# Editing a nanobody against an Ohtaekwangia receiver domain

The surface this nanobody covers is a largely hydrophobic helix flanked by loops with polar and charged side chains. It belongs to a response regulator receiver domain-containing protein from Ohtaekwangia. Every structure and every effect on binding described here comes from computation rather than experiment.

Target sequence: MVAHSHTVLLVDDEPVFNFITESLLKRVNLVKEVYSVFNGREAMKLLQESFQGLHNIPSHIFLDLNMPIMNGFSFLEEFSKLPRDQKEDIKIIVVSSSENPSDIAKVKSYGVEDYISKPLSPDTLKEILQ

Starting nanobody: QVQLVESGGGLVQAGGSLRLSCAASGRTGSTYAMGWFRQAPGKERESVAAILSDFDFTHYADSVKGRFTISRDNSKNTVYLQMNSLKPEDTAVYYCAALIFDDDGDGDTDTYWGQGTQVTVSS

The two are predicted to dock like this:
Amino acid sequence: MVAHSHTVLLVDDEPVFNFITESLLKRVNLVKEVYSVFNGREAMKLLQESFQGLHNIPSHIFLDLNMPIMNGFSFLEEFSKLPRDQKEDIKIIVVSSSENPSDIAKVKSYGVEDYISKPLSPDTLKEILQ
Amino acid sequence: QVQLVESGGGLVQAGGSLRLSCAASGRTGSTYAMGWFRQAPGKERESVAAILSDFDFTHYADSVKGRFTISRDNSKNTVYLQMNSLKPEDTAVYYCAALIFDDDGDGDTDTYWGQGTQVTVSS
Repeated sequence: MVAHSHTVLLVDDEPVFNFITESLLKRVNLVKEVYSVFNGREAMKLLQESFQGLHNIPSHIFLDLNMPIMNGFSFLEEFSKLPRDQKEDIKIIVVSSSENPSDIAKVKSYGVEDYISKPLSPDTLKEILQ
Repeated sequence: QVQLVESGGGLVQAGGSLRLSCAASGRTGSTYAMGWFRQAPGKERESVAAILSDFDFTHYADSVKGRFTISRDNSKNTVYLQMNSLKPEDTAVYYCAALIFDDDGDGDTDTYWGQGTQVTVSS
């Protein structure tokens, strides 16, 4: 059984982006649930609650870098502090319009290898979620 | 800079129809998506419908699915919302929104909002 197997957490402060991306993810037919939050603090809170069994644990986190309150880099720093057994099955995908080499390098320094440019296409989402 | 101008709101009886328009001007060449949101008095703004620029993809909130249709005229940078079978609960200020890539290298996308247009559905 392969349909609707992933839980995805979207972390982006743009409501239009979240609305559209949720729609695309639901149509990929590999996603059973999508959570959307507007900053890194909300994302970390939801993630911690999922470890306590209050939510499904995300298999994928789509992370924007530029957000208020707690930006994407600050989220990556806090995520890096989590115990390995909590995070080893969670894949982080940074989604950004930036092609700044310094941003890409900083993301990679946290061990994140997936840095994707906006806009997201259905084909790109299928590739990531396979 | 981008400007969004909504039109087509008004007063209509339940069961009636309205067509909203949103004309975008300015730096519109990097538009990722456009959509409609609405806010009723005392409620949070909610998504209604959206359309992607490049993939001919549309999406609707469950509450309007089958009654509302979003469409786009790329030659005029204009998005439309055809609203049929209107109900009193559709009464709200409707806002056009555009998600635009800022390609100046800092990695931002920006949401631009129109001023809103009032839709009132009388019973």

Residues are numbered sequentially along each chain, not by an antibody scheme. At the start, the binder's framework residues F37 and S47 and its CDR2 loop lie along the target helix, between P15 and R27. In the binder's CDR3, L99 sits against target E14, V16 and F17, while binder F101 covers target K118 and P119. Each variant is made by editing the best design so far.

## 1. Position 51

The edit I to W at position 51, in CDR2, scores level with the starting design and is not kept. The isoleucine only grazes target I20, and the tryptophan finds no lasting contact, so its larger hydrophobic surface appears to go unused.

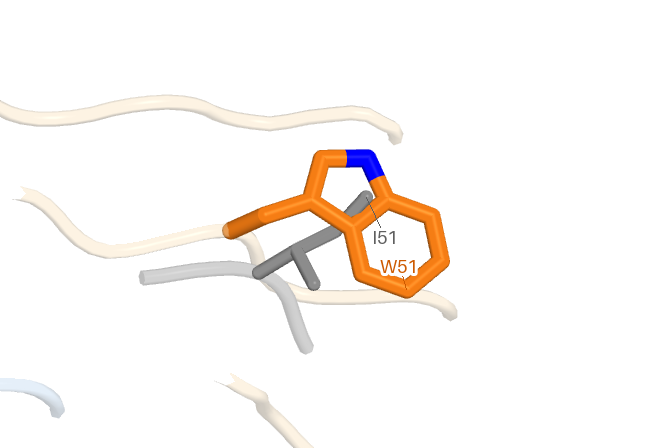
I to W at position 51, with the old side chain gray and the new one orange; target residues, blue in other close-ups, are too distant to be drawn. Dashes in these pictures mark polar contacts in a single prediction; only those that persist from model to model count as bonds in the text.

## 2. Positions 32, 55 and 101

This variant combines Y to I at position 32, F to Y at position 55 and F to L at position 101, one edit in each CDR. It scores about even with the starting design, which stays in place.

Binder residue 32 keeps target P119 but lets go of I20. Binder residue 55 leaves target S121, and binder residue 101 leaves target K118 and P119. The contacts do not explain why losing this packing costs so little.

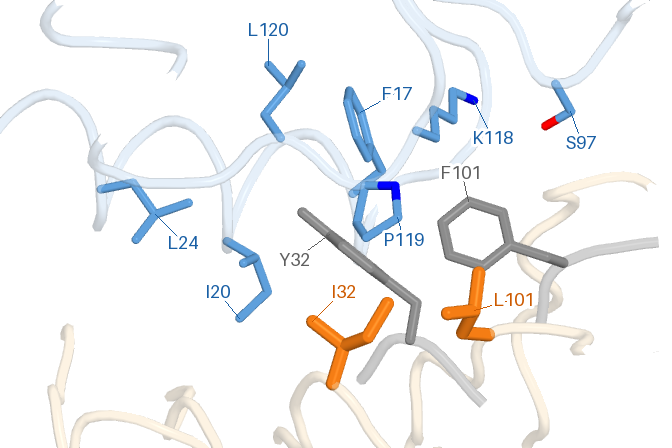
Y to I at position 32 and F to L at position 101, with target residues including I20, K118 and P119.

## 3. Positions 103, 105 and 109

In CDR3, D to R at position 103, G to P at position 105 and T to S at position 109 together score above the starting design and are carried forward.

Binder D103 has no stable partner, whereas R103 forms a salt bridge with target E99. The hydrogen bond from binder residue 109 moves from target K118 to E14. Binder G105 brushes target S98 and N100; the proline makes no steady contact here, though it may stiffen the loop. Charge pairing plausibly helps, but the edits cannot be credited separately.

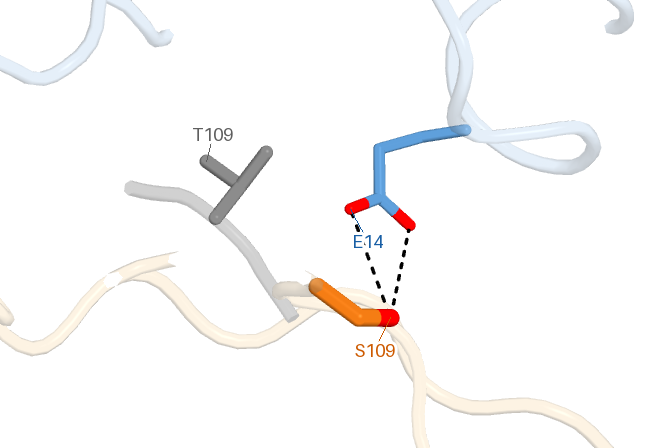
T to S at position 109 beside target E14, with the old binder laid onto the new pose.

## 4. Positions 55, 57 and 108

With F to I at position 55 and F to G at position 57 in CDR2, plus D to Y at position 108 in CDR3, the variant scores above the best design so far and replaces it.

The phenylalanines' packing disappears, on target S121 and P122 for binder F55 and on target S23, L24 and R27 for binder F57. The new tyrosine merely skims target S97. The salt bridge to target E99 also goes, as does a hydrogen bond from binder Y32 to the backbone of target L120. However, binder H59 gains packing on target I20 and L24, so removing a neighbouring ring may let the histidine settle against the helix.

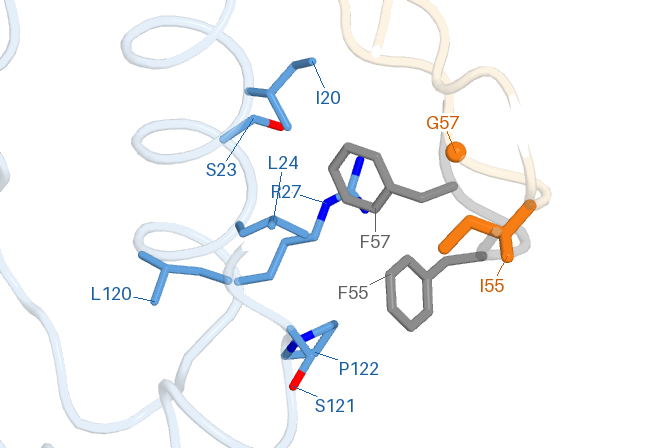
F to G at position 57 and F to I at position 55, with target residues including S23, L24, R27, S121 and P122.

## 5. Position 110

On its own, D to E at position 110 scores above the best design so far and is kept. Both versions of this CDR3 residue make only marginal contact with target E14. The longer glutamate might hold its charge farther from that acid, but the contacts show no clear cause.

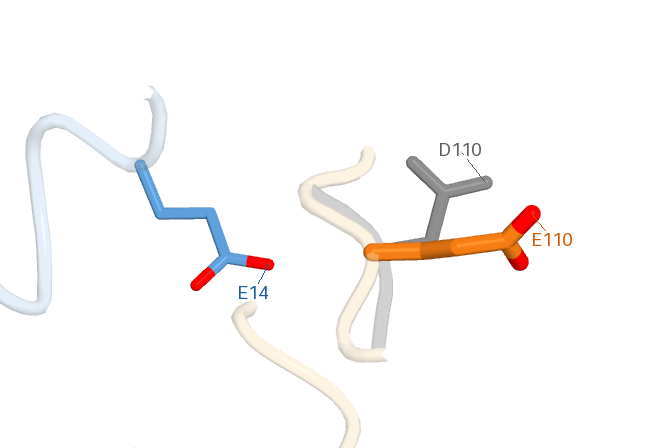
D to E at position 110, next to target E14.

## 6. Positions 105, 108 and 109

The CDR3 edits P to F at position 105, Y to S at position 108 and S to N at position 109 score below the best design so far and are dropped.

By now, binder P105 makes backbone-to-backbone hydrogen bonds with target E99 and N100, which phenylalanine loses. Binder S109 hydrogen-bonds to target E14 and, through its backbone, to target S97, whereas asparagine simply rests against E14. Light contact from binder residue 108 also vanishes. The lost hydrogen bonds are a likely cost.

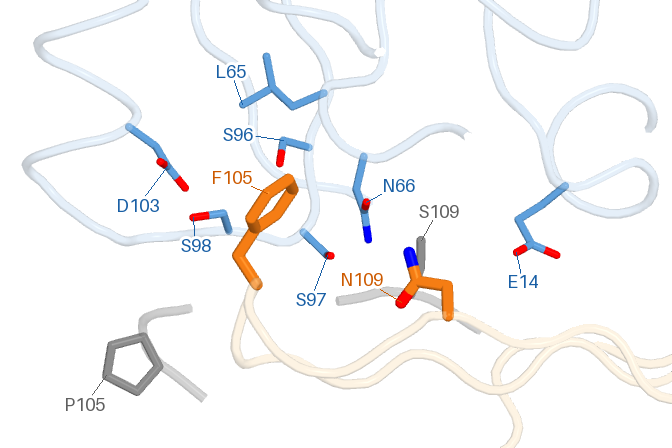
S to N at position 109 and P to F at position 105, with target residues including E14, N66, S97 and S98.

## 7. Positions 32, 59 and 108

Next come Y to V at position 32, H to V at position 59 and Y to S at position 108. The variant scores below the best design so far and is set aside.

In CDR2, binder H59 both packs along the helix and hydrogen-bonds to target S23 and R27. Valine keeps much of the packing, but misses target L24 and has no polar group for those bonds. Binder V32 loses target P119, and binder S109 loses its bond to target E14. New contacts with target S97, from binder S108 and F101, apparently do not compensate.

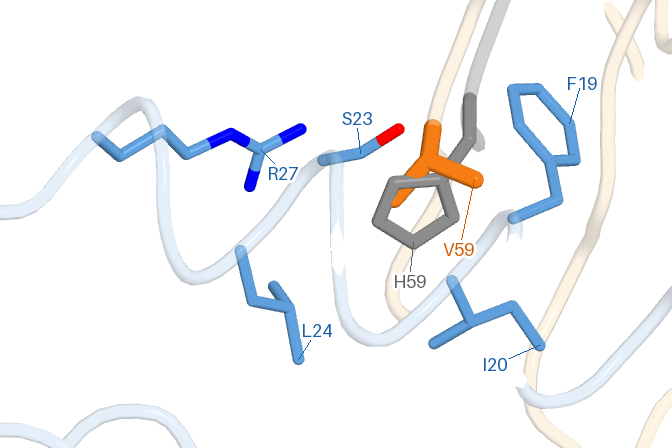
H to V at position 59, with target F19, I20, S23, L24 and R27.

## 8. Positions 33, 99 and 110

Combining A to V at position 33, L to Y at position 99 and E to Y at position 110 gives a variant that scores far below the best design so far. None is kept.

The nanobody adopts a different pose. Binder residue 99 leaves target E14, V16 and F17 for I20, P119 and a hydrogen bond to the L120 backbone. Binder V33, in CDR1, presses on target I20, while binder Y110 grazes target P119. The larger side chains may not fit the earlier arrangement.

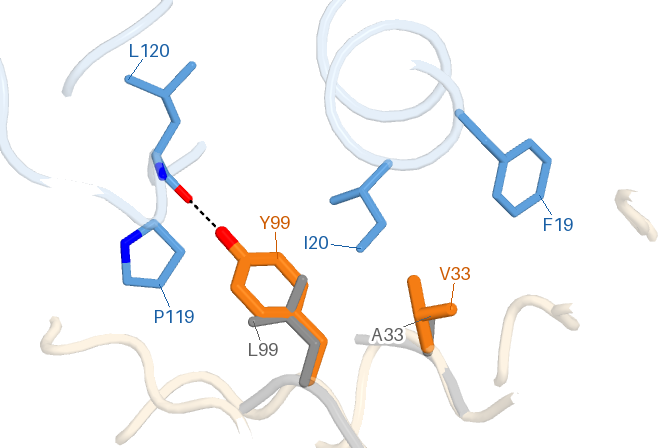
L to Y at position 99 and A to V at position 33, with target F19, I20, P119 and L120 and the old binder laid onto the new pose.

## 9. Positions 58, 104 and 108

The edits T to A at position 58, D to G at position 104 and Y to L at position 108 score level with the best design so far and are not adopted. Binder residue 58 loses its backbone hydrogen bond to target R27, while binder L108 gains packing on target N66. Binder residue 104 has no steady partner either way. The loss and gain may cancel, or both may be minor.

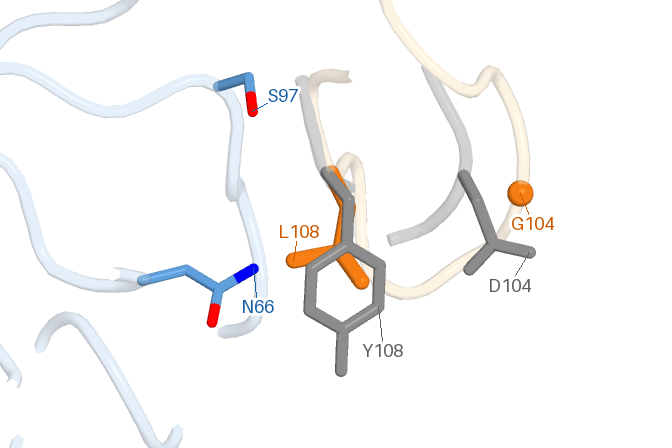
Y to L at position 108 and D to G at position 104, with target N66 and S97.

## 10. Position 102

With D to E at position 102, the variant scores about the same as the best design so far, so the aspartate stays. Neither acid engages the target from this CDR3 position. Binder F101 loses target P119 and binder G107 loses its backbone bond to target S97, without evident cost.

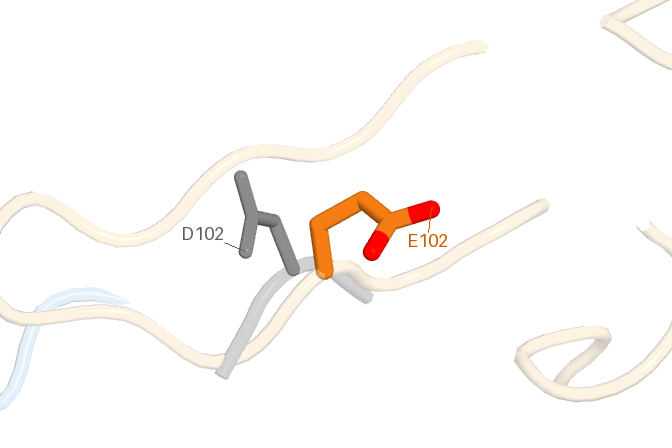
D to E at position 102, with no target residue near enough to be drawn.

## 11. Position 99

The single edit L to F at position 99 scores below the best design so far and is discarded. The pose changes, and the phenylalanine lies on target I20 instead of E14, V16 and F17. Both side chains are hydrophobic, so shape probably matters: a broad, rigid ring seems unable to sit where the branched leucine does.

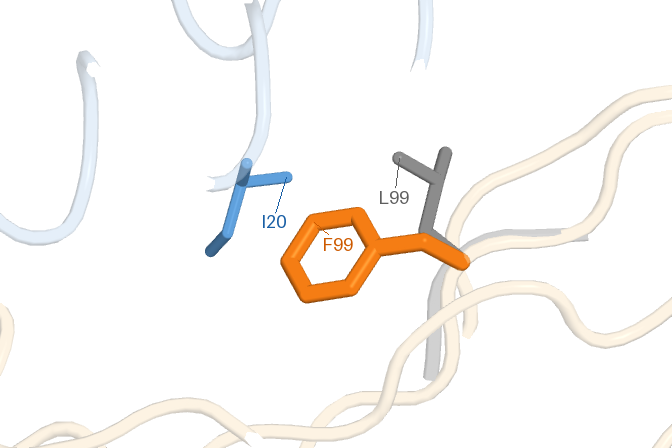
L to F at position 99 near target I20, with the old binder laid onto the new pose.

## 12. Positions 99, 107 and 108

Here the edits are L to M at position 99, G to N at position 107 and Y to Q at position 108. They score below the best design so far and go no further.

Flexible methionine preserves the leucine's contacts, and binder Q108 packs against target N66. However, binder residue 107 loses its backbone bond to target S97, and binder P105 and D106 lose their bonds to target N100. Replacing glycine may distort the loop, although a cost from the other edits cannot be excluded.

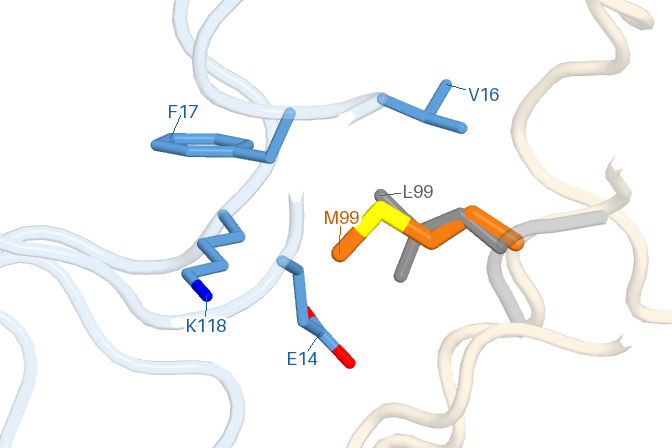
L to M at position 99, with target E14, V16, F17 and K118.

## 13. Positions 58, 106 and 109

A variant with T to D at position 58, D to G at position 106 and S to L at position 109 scores below the best design so far, which stands.

Binder residue 58 keeps its backbone bond to target R27. Leucine trades the serine's hydrogen bonds for packing on target F17, K118 and P119. Binder residues 105 to 107 lose bonds to target N100 and S97, and binder W113 comes off target P15. The new hydrophobic contact seems a poor exchange for these losses.

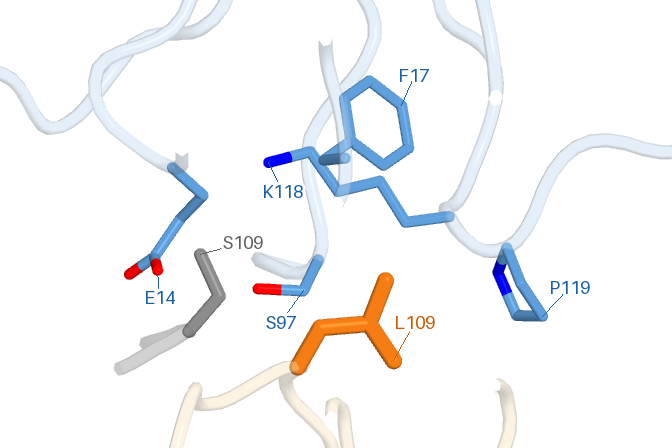
S to L at position 109, with target E14, F17, S97, K118 and P119.

## 14. Positions 32, 101 and 109

Together, Y to D at position 32, F to I at position 101 and S to G at position 109 score far below the best design so far and are rejected.

Target P119 loses its packing against the binder's Y32 and F101, with the isoleucine lying on target S97 and K118. Glycine gives up the serine's bonds to target E14 and S97. Variant 2 tolerates losing the same rings, so the new charge at 32, the glycine or the combination may be responsible.

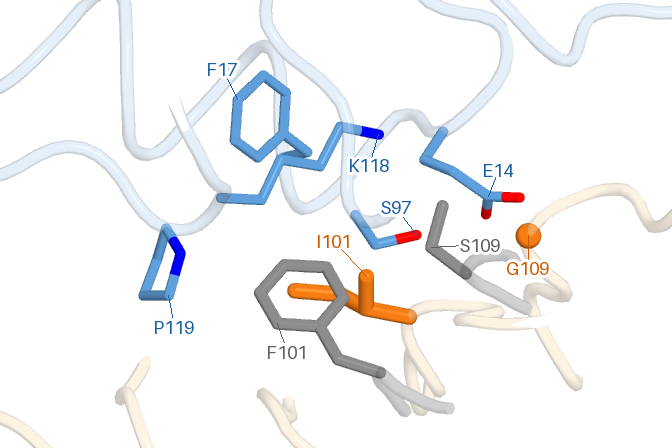
F to I at position 101 and S to G at position 109, with target E14, F17, S97, K118 and P119.

## 15. Positions 33, 106 and 109

This variant carries A to L at position 33, D to L at position 106 and S to G at position 109. It scores far below the best design so far and is not kept.

No reliable pose emerges, so only the old contacts offer clues. Binder A33 lies close to target V16 and I20, where leucine might be crowded. The other edits remove side chains that hydrogen-bond to target N100 and E14.

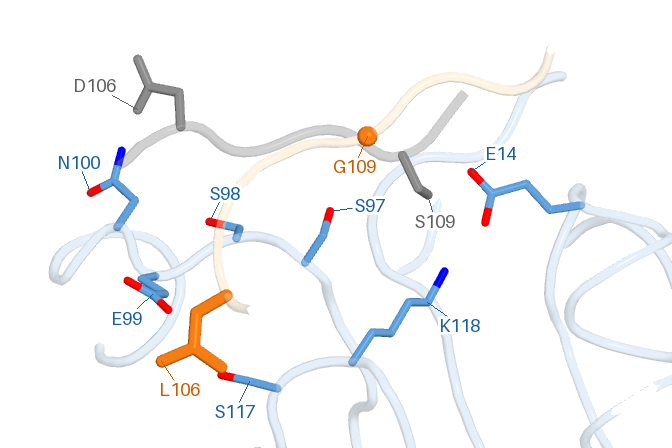
D to L at position 106 and S to G at position 109, with the variant laid onto the earlier design's pose near target residues including E14, S97 and N100.

## 16. Positions 31, 57 and 104

The edits T to I at position 31, G to E at position 57 and D to G at position 104 score above the best design so far and are carried forward.

Binder residue 31 still has no steady contact, while binder E57 now brushes target I20, L24 and the oppositely charged R27. Binder G104 gains a backbone-to-backbone bond with target E99, and binder F101 adds target F17, although binder D106 and G107 lose their bonds to the target loop. Glycine may ease the backbone pairing, but the same edit brings no such bond in variant 9, so its context probably matters.

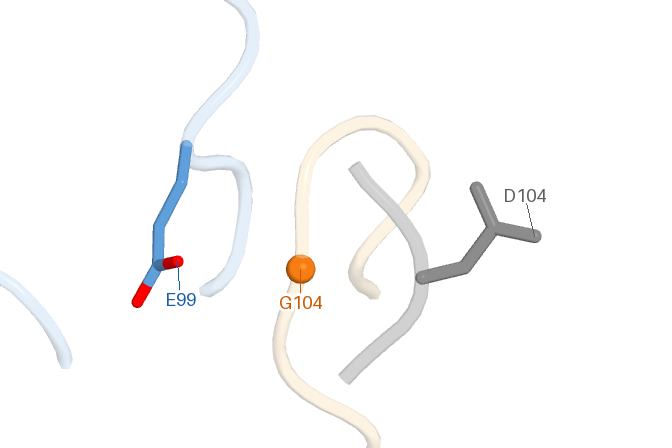
D to G at position 104, beside target E99.

## 17. Position 110

The edit E to S at position 110 scores on a par with the best design so far, and the glutamate stays. Either residue only skims target E14. Read alongside variant 5, this suggests that removing aspartate matters more than anything glutamate adds.

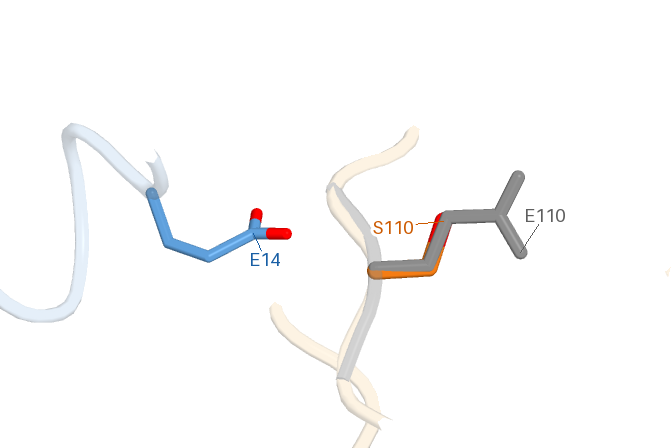
E to S at position 110, next to target E14.

## 18. Positions 59, 101 and 111

With H to D at position 59, F to L at position 101 and T to Y at position 111, the variant scores far below the best design so far and is dropped.

Binder D59 and E57 form salt bridges with target R27, but the histidine's packing on target F19, I20 and L24 is gone. Tyrosine replaces the threonine's hydrogen bonds to target E14 with packing on E14 and P15. Binder residue 101 swaps target F17 for S97, and binder L99 loses target V16. The charge pairs apparently cannot repay these losses.

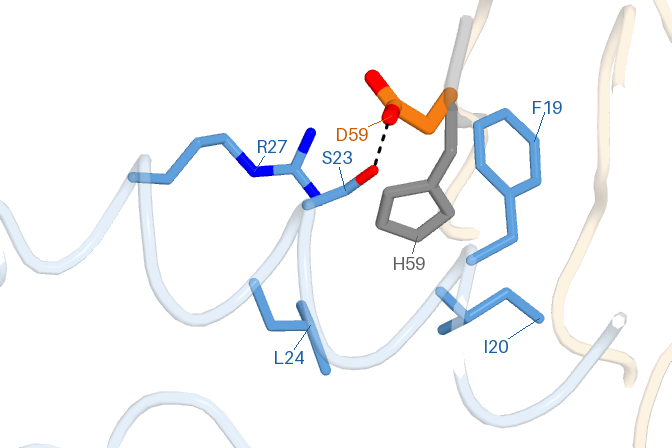
H to D at position 59, with target F19, I20, S23, L24 and R27.

## The final design

Variant 16 is the best overall and scores far above the start in predicted binding. It accumulates the edits of variants 3, 4, 5 and 16, giving the binder I31, I55, E57, R103, G104, P105, Y108, S109 and E110.

Final sequence: QVQLVESGGGLVQAGGSLRLSCAASGRTGSIYAMGWFRQAPGKERESVAAILSDIDETHYADSVKGRFTISRDNSKNTVYLQMNSLKPEDTAVYYCAALIFDRGPDGYSETYWGQGTQVTVSS

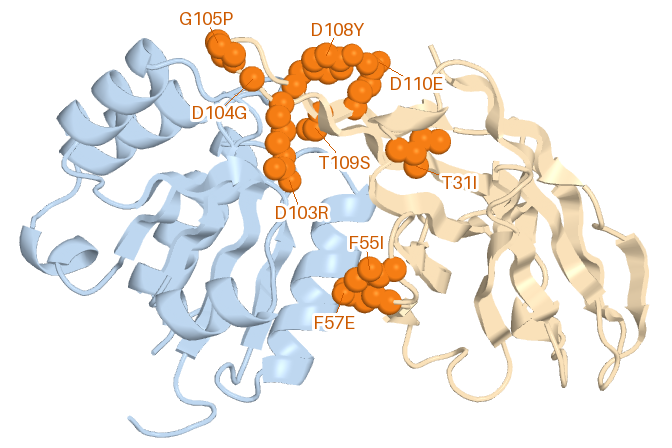
The whole final complex, with the target pale blue, the binder pale orange and the side chains that differ from the start as orange spheres.

## What this target wants from a binder

Along the helix, the predictions favor closely fitted packing. Leucine at binder position 99 covers target E14, V16 and F17, and histidine at binder position 59 combines packing with hydrogen bonds to target S23 and R27. The binder's F37, S47, A50 and W113 complete this surface, though no edit tests them. Binder Y32 and F101 cover target P119, and aliphatic replacements for them are tolerated in one variant.

At the polar edge, the predictions favor small residues and backbone hydrogen bonds. Binder G104 and P105 pair with the target loop from S98 to N100, binder R103 bonds to the backbone of target K118, and binder T111 holds target E14. At binder position 110, glutamate or serine appears preferable to aspartate.

The clearest thing to avoid is an aromatic ring at binder position 99. Enlarging binder A33 or replacing binder H59, S109 or T111 also looks unfavorable, but that evidence comes only from combined edits, and S109 is not among the final design's steady contacts.